# A nanobody interface with a Caballeronia choica RNA-binding protein

The target is an RNA-binding protein from Caballeronia choica, possibly a single domain of it. The site consists mainly of β-strands, with adjoining loop and helix residues.

Target sequence: MADLWMGNVEPGTTDEEIKEFLIKYGFPPFDAIEHIEGDGSRPAVLLTFAGVGPEALRHLQPRVHDMFWKNHKINVQVMKDRSE

Starting binder, a 126-residue nanobody (VHH): QVQLQESGGGLVQAGGSLTLSCAVSGLTSSDSGVGWFRQAPGKEREFVAAIRWNSGRTYYTDSVKGRFTISRDNAKNTVFLQMNSLKPEDTAVYYCAAFEPIERLSGGSTRFRAYWGQGTQVTVSS

Folding the sequences together gives this model.
């Protein structure tokens, strides 16, 4: 299991749009999504991928990080659980 | 009302340590998360670390792994960020944030509202 933070997503972007975009750039489909409502700007999503580890996401993350998508430069960060 | 108050920022030499604190009040759900973000001048605000209020599950961005530790005081509504081995690139305004669930969506996803503190400056000199 691995988690991905995607920040600065255009308000109103649907779960399907996000999934299709990431699949286009080689990501597996995410298994869960949590929406972080911004304080009037810069909404984000936390994505969970059940079938892959963080290393797989690290190889893919540079393909989309800092890309202009839907008029915004998106911030994509691989997240780690420090439990070990 | 959710309220967040950061403290512990300041000026520190490279290689040094700081502990940031965030006093949190007004959380209404155990499914909430609390975390830290940072923003350097001219850059986008970036995620640093977060902890789930109930489960204690932690999240870290790769650039701070092994150097920063997020924790929560079990007896109080306070979240800490222990920052070790600080580097000049860690210089930023650090914001505490809380994420409260506001809507369960069909398909199992959840929408959260973010609440932000006013920020505390961390400056790491060489």
């Amino acid at each position: 299991m691995a988690d991905l933070w995607m920040g600065n997503v255009e308000p109103g972007t649907t779960d399907e749009e996000i999934k299709e975009f990431l699949i286009k750039y080689g990501f597996p489909p995410f298994d869960a999504i949590e929406h972080i409502e911004g304080d009037g700007s810069r909404p984000a999503v936390l994505l969970t991928f059940a079938g892959v580890g963080p290393e797989a996401l690290r190889h893919l993350q540079p393909r989309v990080h800092d890309m202009f998508w839907k008029n915004h430069k998106i911030n994509v960060q691989v997240m780690k659980d420090r439990s070990e | 009302q959710v309220q967040l108050q950061e403290s512990g920022g300041g000026l520190v030499q490279a290689g040094g340590s700081l502990t940031l604190s965030c006093a949190v009040s007004g959380l209404t759900s155990s499914d909430s998360g609390v975390g830290w973000f940072r923003q350097a001048p001219g850059k986008e605000r970036e995620f640093v670390a977060a902890i789930r209020w109930n489960s204690g599950r932690t999240y870290y961005t790769d650039s701070v792994k092994g150097r920063f530790t997020i924790s929560r005081d079990n007896a109080k509504n306070t979240v800490f960020l222990q920052m070790n081995s600080l580097k000049p690139e860690d210089t930023a305004v650090y914001y505490c944030a809380a994420f409260e669930p506001i809507e369960r969506l069909s398909g199992g996803s959840t929408r959260f509202r973010a609440y932000w503190g006013q920020g505390t400056q961390v400056t790491v000199s060489s």

Numbering is sequential along each chain and follows no antibody scheme. All structures and binding changes here are computed, not measured.

The binder's CDR3 runs along the target's Asp31–Glu37 strand, while CDR2 and nearby framework residues cover target Asp3, Trp5, Leu46 and Gln77–Arg82. Each candidate mutates the binder and is compared with the working design, initially the starting sequence.

## CDR3 and the Asp31–Glu37 strand

Phe99 to Val is predicted to leave the binder holding the target less tightly. Both CDR3 side chains rest against target Ile36, but the smaller valine presumably buries less of this hydrophobic residue. Phe99 stays.

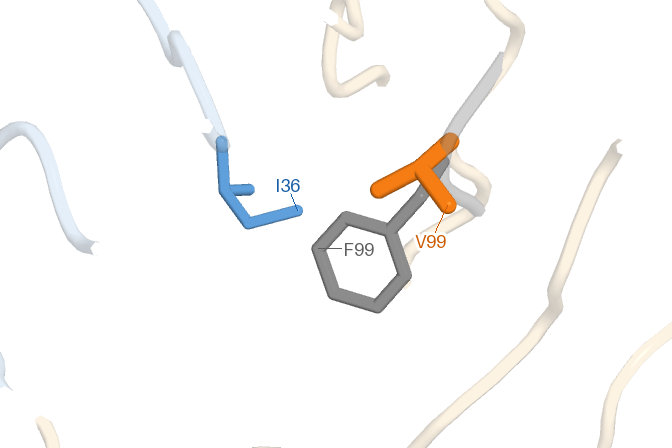
Phe99 to Val beside target Ile36, with the old side chain gray, the new one orange and target residues blue. Each close-up shows one of several predicted models, with close polar atoms joined by dashes; the text goes by what most predictions agree on, which may be fewer bonds.

Phe112 to Asn also seems to hurt predicted binding. The phenylalanine lies against target Glu34 and Ile36, and its backbone pairs with His35 and Glu37. Asparagine keeps the pairing and the Ile36 contact, adding hydrogen bonds to Glu34 and the His35 backbone. These apparently cannot replace the nonpolar ring, and Phe112 stays.

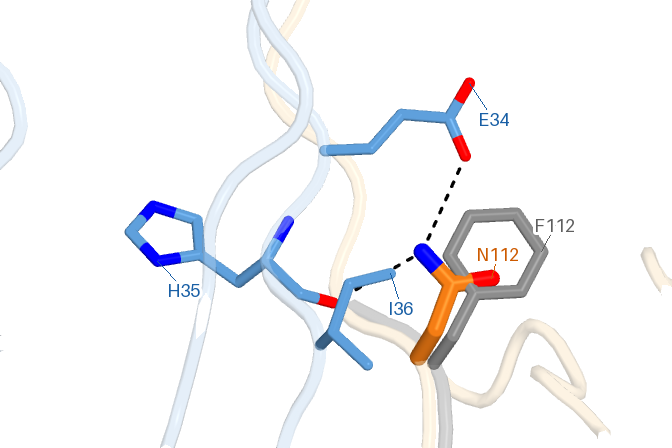
Phe112 to Asn, with target Glu34, His35 and Ile36.

## Contacts across CDR2 and CDR3

Carrying Tyr59 to Asn and Arg113 to Thr, the binder is predicted to interact far more weakly than the working design. Tyr59 in CDR2 covers target Asp3, Leu46 and Met79, and Arg113 in CDR3 forms a salt bridge with Glu37. The candidate cannot be placed reliably on the target, so its contacts are unknown and neither mutation can be singled out. Both are dropped.

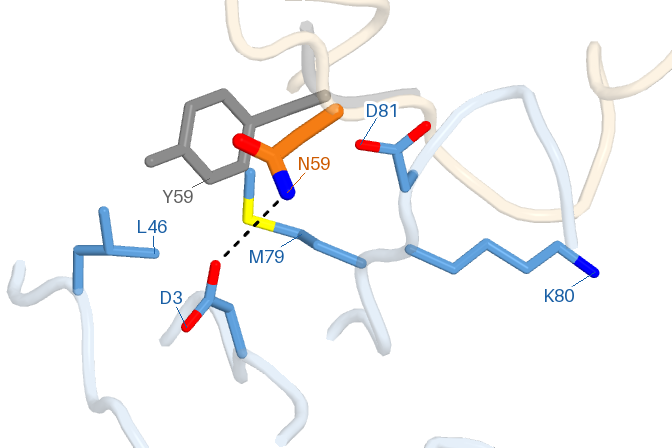
Tyr59 to Asn, with target Asp3, Leu46 and Met79.

The Arg57 to Tyr candidate is predicted to bind worse. This CDR2 position trades a salt bridge with target Asp3 for a neutral ring against Asp81. A positive charge likely suits these acidic surroundings better, and Arg57 is retained.

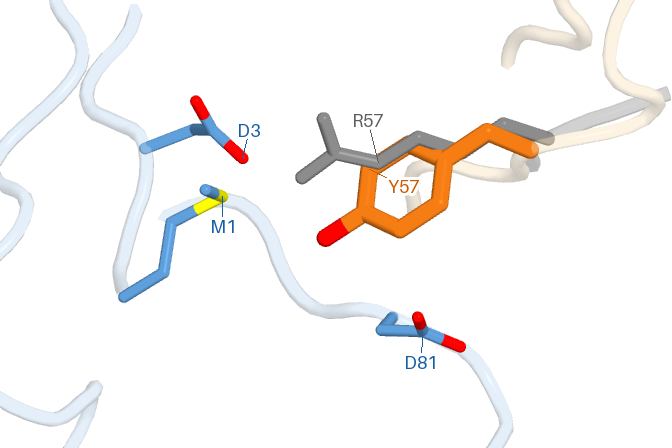
Arg57 to Tyr, with target Met1, Asp3 and Asp81.

The computed verdict on Ser109 to Arg is greatly reduced binding. The CDR3 serine sits against target Ile33, whereas the arginine candidate yields no dependable complex. A long, charged side chain may fit poorly here, though there are no contacts to confirm this. Ser109 remains.

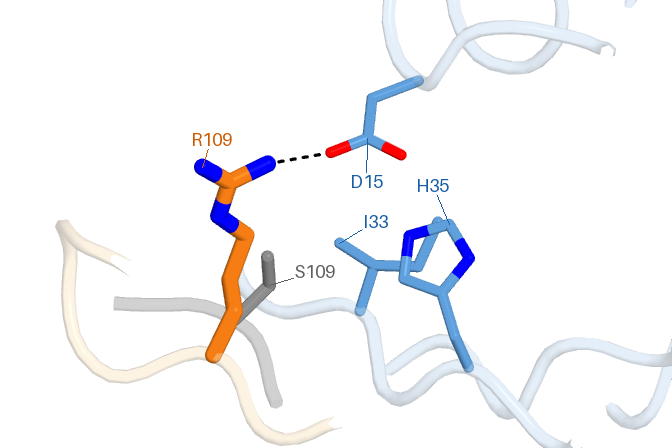
Ser109 to Arg, with target Asp15, Ile33 and His35.

Predicted binding under Ser109 to Gly and Ala114 to Trp is severely impaired. The pair removes the side chain touching target Ile33 and adds bulk where the CDR3 backbone bonds to Glu37. Again the binding arrangement is uncertain, and either mutation could be responsible. Neither is kept.

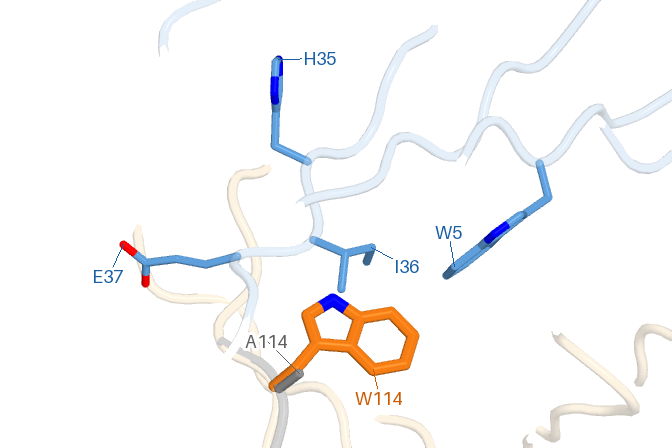
Ala114 to Trp, laid onto the earlier design's pose, with target Trp5, His35, Ile36 and Glu37.

Together, Thr58 to Tyr and Phe112 to Tyr are expected to loosen binding. Position 58 in CDR2 exchanges its hydrogen bond to target Asp81 for a backbone bond with Arg82. Tyr112 preserves the phenylalanine's contacts, also touches His35 and hydrogen-bonds to Glu34. The contacts do not explain the decline, and the pair is discarded.

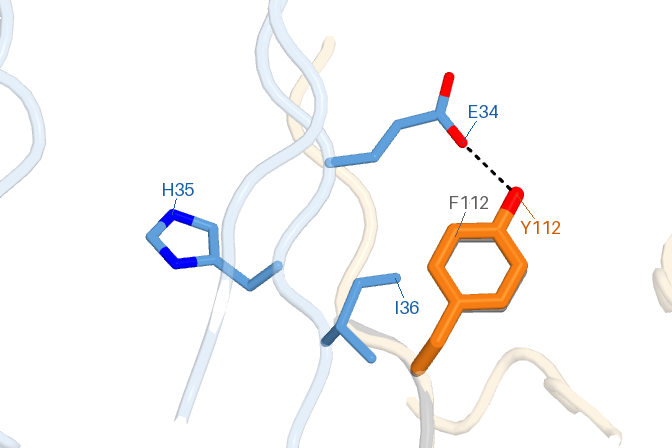
Phe112 to Tyr, with target Glu34, His35 and Ile36.

## CDR2 near Asp3 and Leu46

Asn54 to Gly with Tyr59 to Leu appears to help predicted binding. Neither residue at CDR2 position 54 holds a lasting contact with the target. Leu59 still lies against target Asp3 and Leu46 but gives up Met79. Leucine may fit more neatly beside Leu46, or glycine may relax the loop; their effects cannot be separated. Both enter the working design, where Arg57 now forms salt bridges with Asp3 and Asp81.

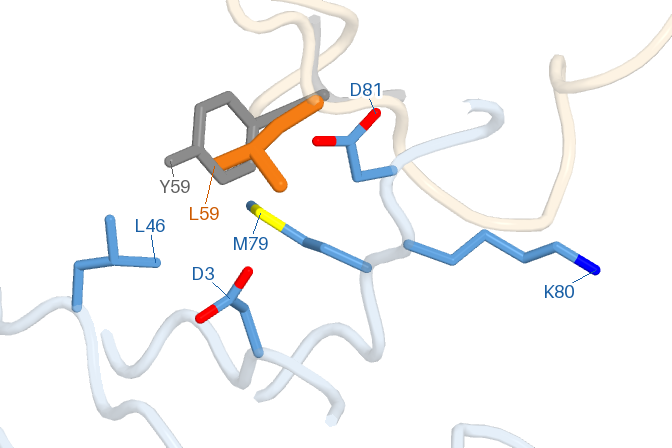
Tyr59 to Leu, with target Asp3, Leu46 and Met79.

With Arg57 to Tyr and Leu59 to Lys, the modelled interaction is weaker than that of the working design. Tyr57 touches and hydrogen-bonds to target Asp81 but loses the salt bridges. Lys59 pairs with Asp3 and reaches Met79, while leaving Leu46. Tyr57 was already unfavorable alone, so lysine's own effect is unclear. Neither mutation is adopted.

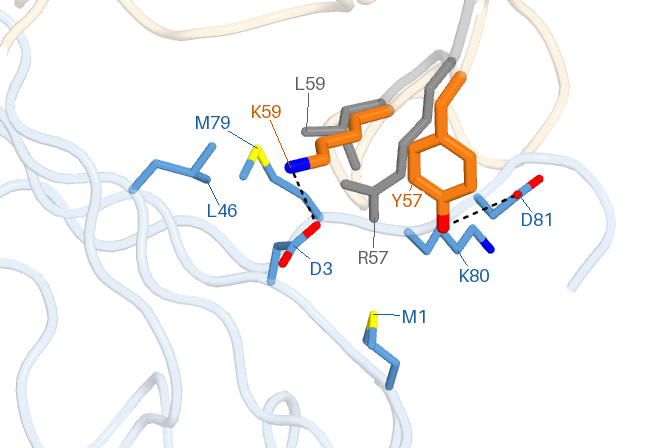
Leu59 to Lys and Arg57 to Tyr, with target Asp3, Leu46, Met79 and Asp81.

## The Ile33–Glu37 stretch and the Asp81 loop

The Leu105 to Val candidate is predicted to bind about equally well. This CDR3 leucine only grazes target His35, and valine makes no persistent contact, suggesting that the position contributes little. The working design keeps Leu105.

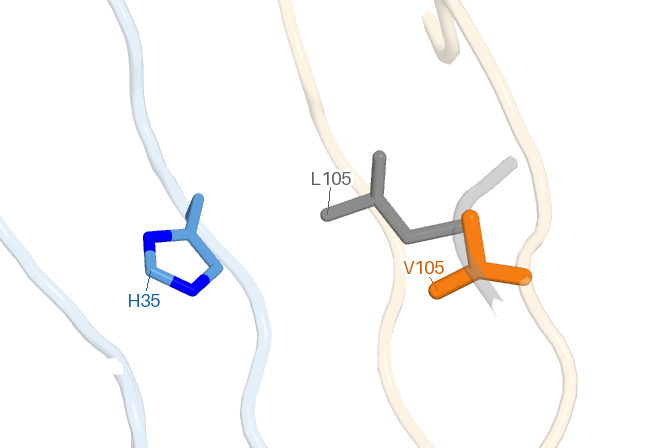
Leu105 to Val, with target His35.

For Ser109 to Asn with Arg113 to Ser, the predicted verdict is sharply reduced binding. Asn109 still touches target Ile33 and adds a hydrogen bond to its backbone. Arg113, by now only brushing Glu37, gives way to a serine with no stable contact. These modest changes do not account for so large a loss, and both mutations are set aside.

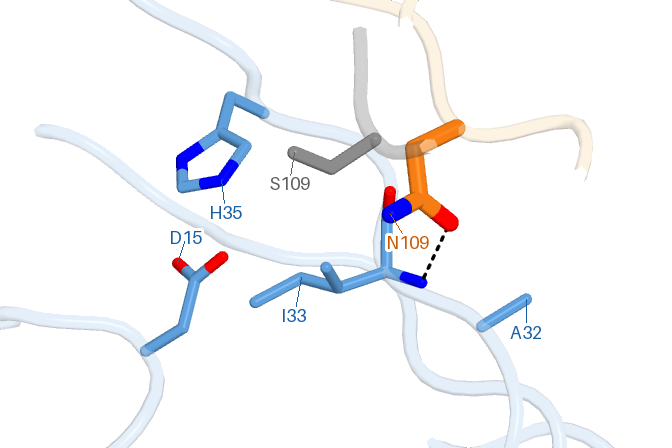
Ser109 to Asn, with target Asp15, Ala32, Ile33 and His35.

Binding under Arg57 to Asn is expected to be impaired. The short, neutral amide loses the salt bridges to target Asp3 and Asp81 and forms nothing lasting in their place. As with tyrosine, the missing charge is a likely cause. Arg57 stays.

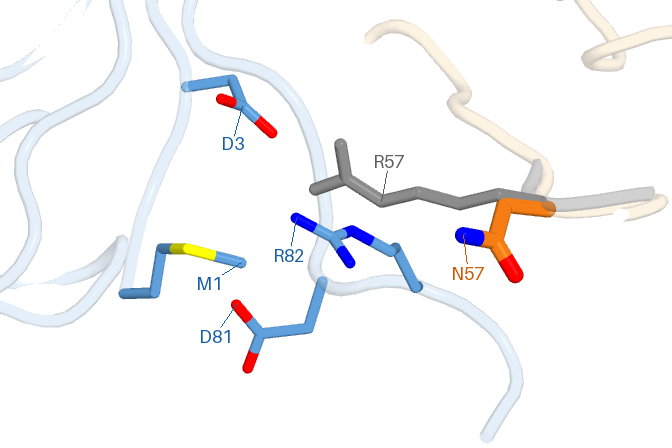
Arg57 to Asn, with target Asp3, Asp81 and Arg82.

Phe112 to Leu leaves modelled binding about as tight as before. Leucine keeps the contacts with target Glu34 and Ile36 and the backbone pairing with His35 and Glu37. Set beside the asparagine result, this suggests that nonpolar character matters more here than aromaticity. With no clear gain, Phe112 is retained.

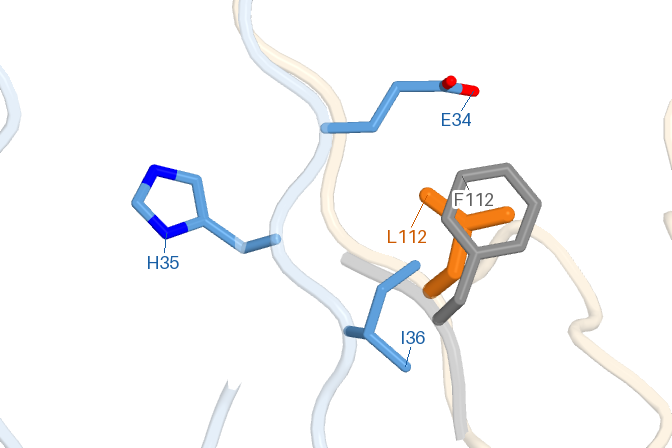
Phe112 to Leu, with target Glu34, His35 and Ile36.

Gly108 to Thr seems to help predicted binding. The CDR3 glycine has no settled contact, whereas threonine rests against target Ala32 and forms a backbone hydrogen bond with Ile33. Binder Thr110 also bonds to the Ile33 backbone, and Ser109 shifts from Ile33 to a hydrogen bond with Asp15. Similar bonds appear with Asn112, so they are not sufficient by themselves. Threonine, a β-branched residue that favors extended backbones, may steady the pairing while covering Ala32. It joins the working design.

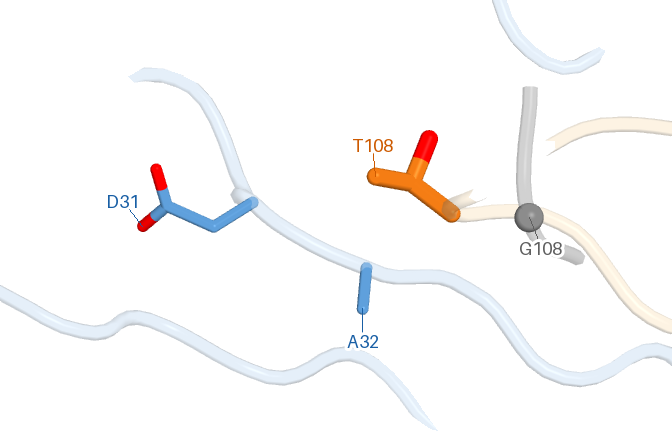
Gly108 to Thr, with target Asp31 and Ala32.

Carrying Thr58 to Arg and Ser109 to Tyr, the binder forms a far weaker predicted interaction. Arg58 in the binder loses threonine's hydrogen bond to the target Asp81 backbone and only skims Lys80–Arg82. Tyr109 lies against Ile33 but gives up the bond to Asp15. Either loss could matter, and both mutations are dropped.

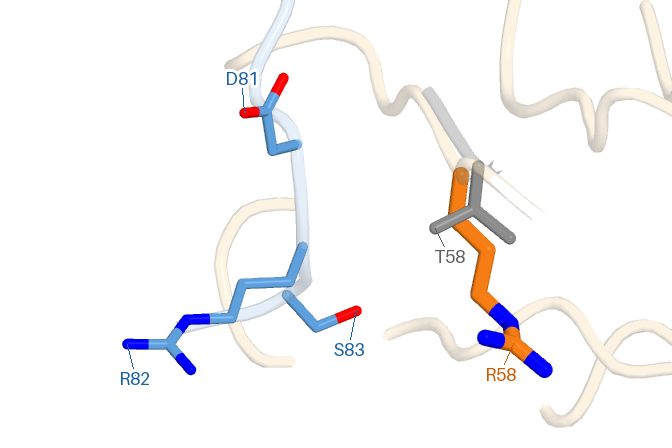
Thr58 to Arg, with target Asp81, Arg82 and Ser83.

## Charged contacts around Glu34, Glu37 and Asp81

The candidate with Arg111 to Trp and Phe112 to Trp is predicted to bind much worse. Trp111 still lies along target His35 and Glu37 but cannot form arginine's salt bridge with Glu37. Trp112 keeps the backbone pairing, touches His35 and Ile36, and hydrogen-bonds to Glu34. Elsewhere, binder Leu59 loses Asp3 and Thr108 loses Ala32, so the adjacent bulky rings may displace the binder. Neither is kept.

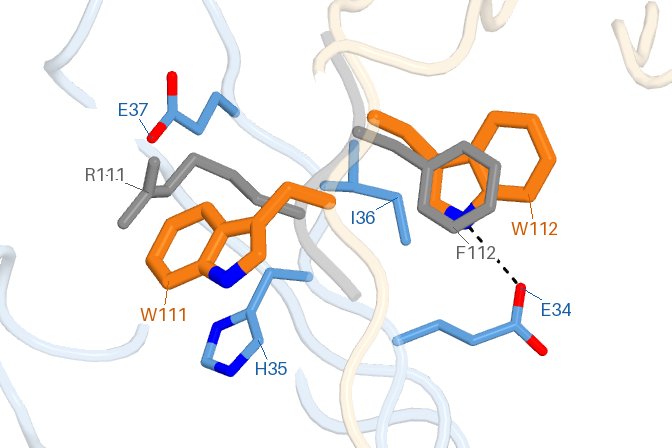
Phe112 to Trp and Arg111 to Trp, with target Glu34, His35, Ile36 and Glu37.

The modelled verdict on Arg52 to Asp with Ile102 to Val is greatly reduced binding. Arg52 in CDR2 forms a salt bridge with target Glu34, which aspartate cannot make and might replace with repulsion. CDR3 position 102 has no regular target contact with either residue. Charge reversal is the likelier cause, although it is not tested alone. The pair is discarded.

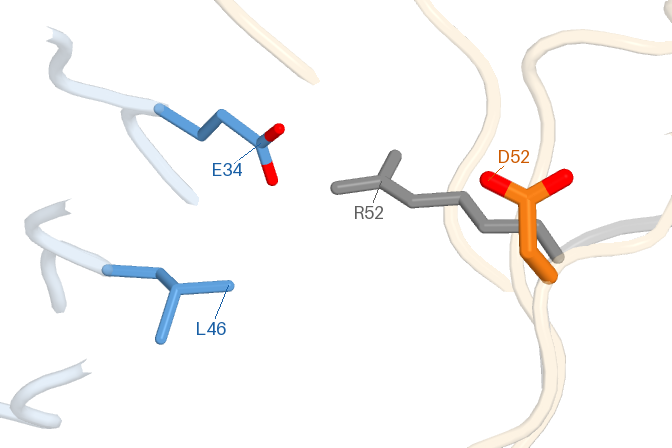
Arg52 to Asp, with target Glu34 and Leu46.

Under Arg57 to Leu and Ala114 to Arg, predicted binding is impaired. Leu57 touches target Glu84 but loses the salt bridge to Asp81. Arg114 keeps the backbone bond with Glu37, meets Ile36, and hydrogen-bonds to Ser41 and the Arg42 backbone, while binder Tyr60 loses contact with Arg82. The result fits the other Arg57 replacements but leaves Arg114's own effect unresolved. Neither is adopted.

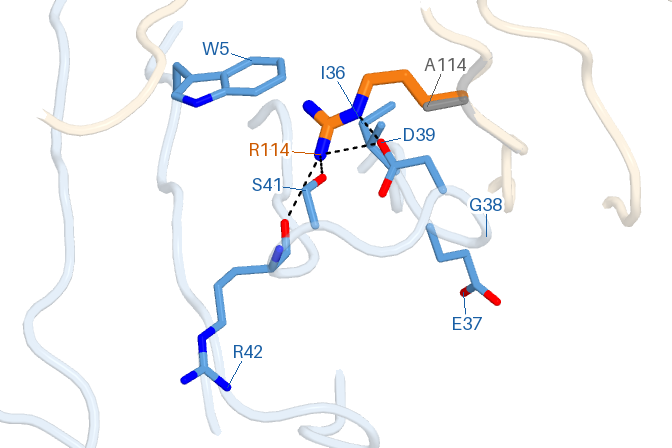
Ala114 to Arg, with target Ile36, Glu37, Ser41 and Arg42.

## The interface as a whole

The best design carries Asn54 to Gly, Tyr59 to Leu and Gly108 to Thr. It is predicted to bind far better than the starting nanobody, with moderate confidence in the modelled interface.

Final sequence: QVQLQESGGGLVQAGGSLTLSCAVSGLTSSDSGVGWFRQAPGKEREFVAAIRWGSGRTLYTDSVKGRFTISRDNAKNTVFLQMNSLKPEDTAVYYCAAFEPIERLSGTSTRFRAYWGQGTQVTVSS

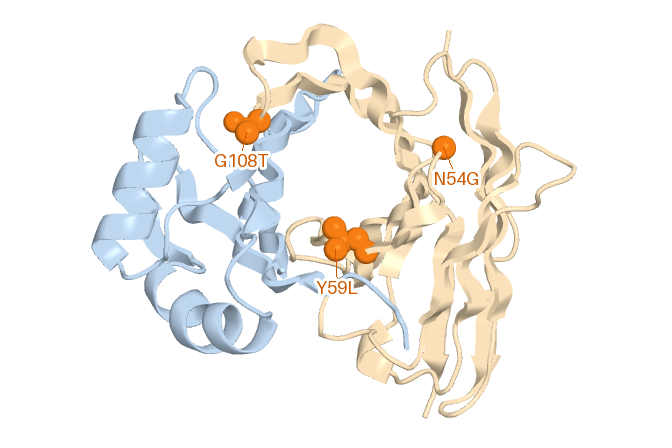
The whole final complex, with the target pale blue, the binder pale orange and side chains that differ from the start as orange spheres.

The predictions favor a CDR3 whose backbone pairs with target Ile33, His35 and Glu37 through binder positions 108, 110, 112 and 114. Along it, they prefer threonine over glycine at 108, phenylalanine over valine at 99, and a nonpolar phenylalanine or leucine at 112 beside target Ile36. Serine is the safest choice at 109, since every candidate replacing it fares far worse, although only arginine is tested alone.

The target's acidic residues appear to want arginine partners: binder Arg57 for Asp81, Arg52 for Glu34 and Arg111 for Glu37, with the firmest evidence at 57. Leu59, favored together with Gly54, covers target Asp3 and Leu46, and Thr58 bonds to the Asp81 backbone. The framework, left unmutated, places Phe37 and Phe47 against target Trp5, Tyr60 along Lys80–Ser83, and Asp62 in a salt bridge with target Arg58.

The predictions argue against neutralizing or reversing those arginines, placing tryptophans at both 111 and 112, or trading the nonpolar side chain at 112 for a small polar one merely to gain hydrogen bonds.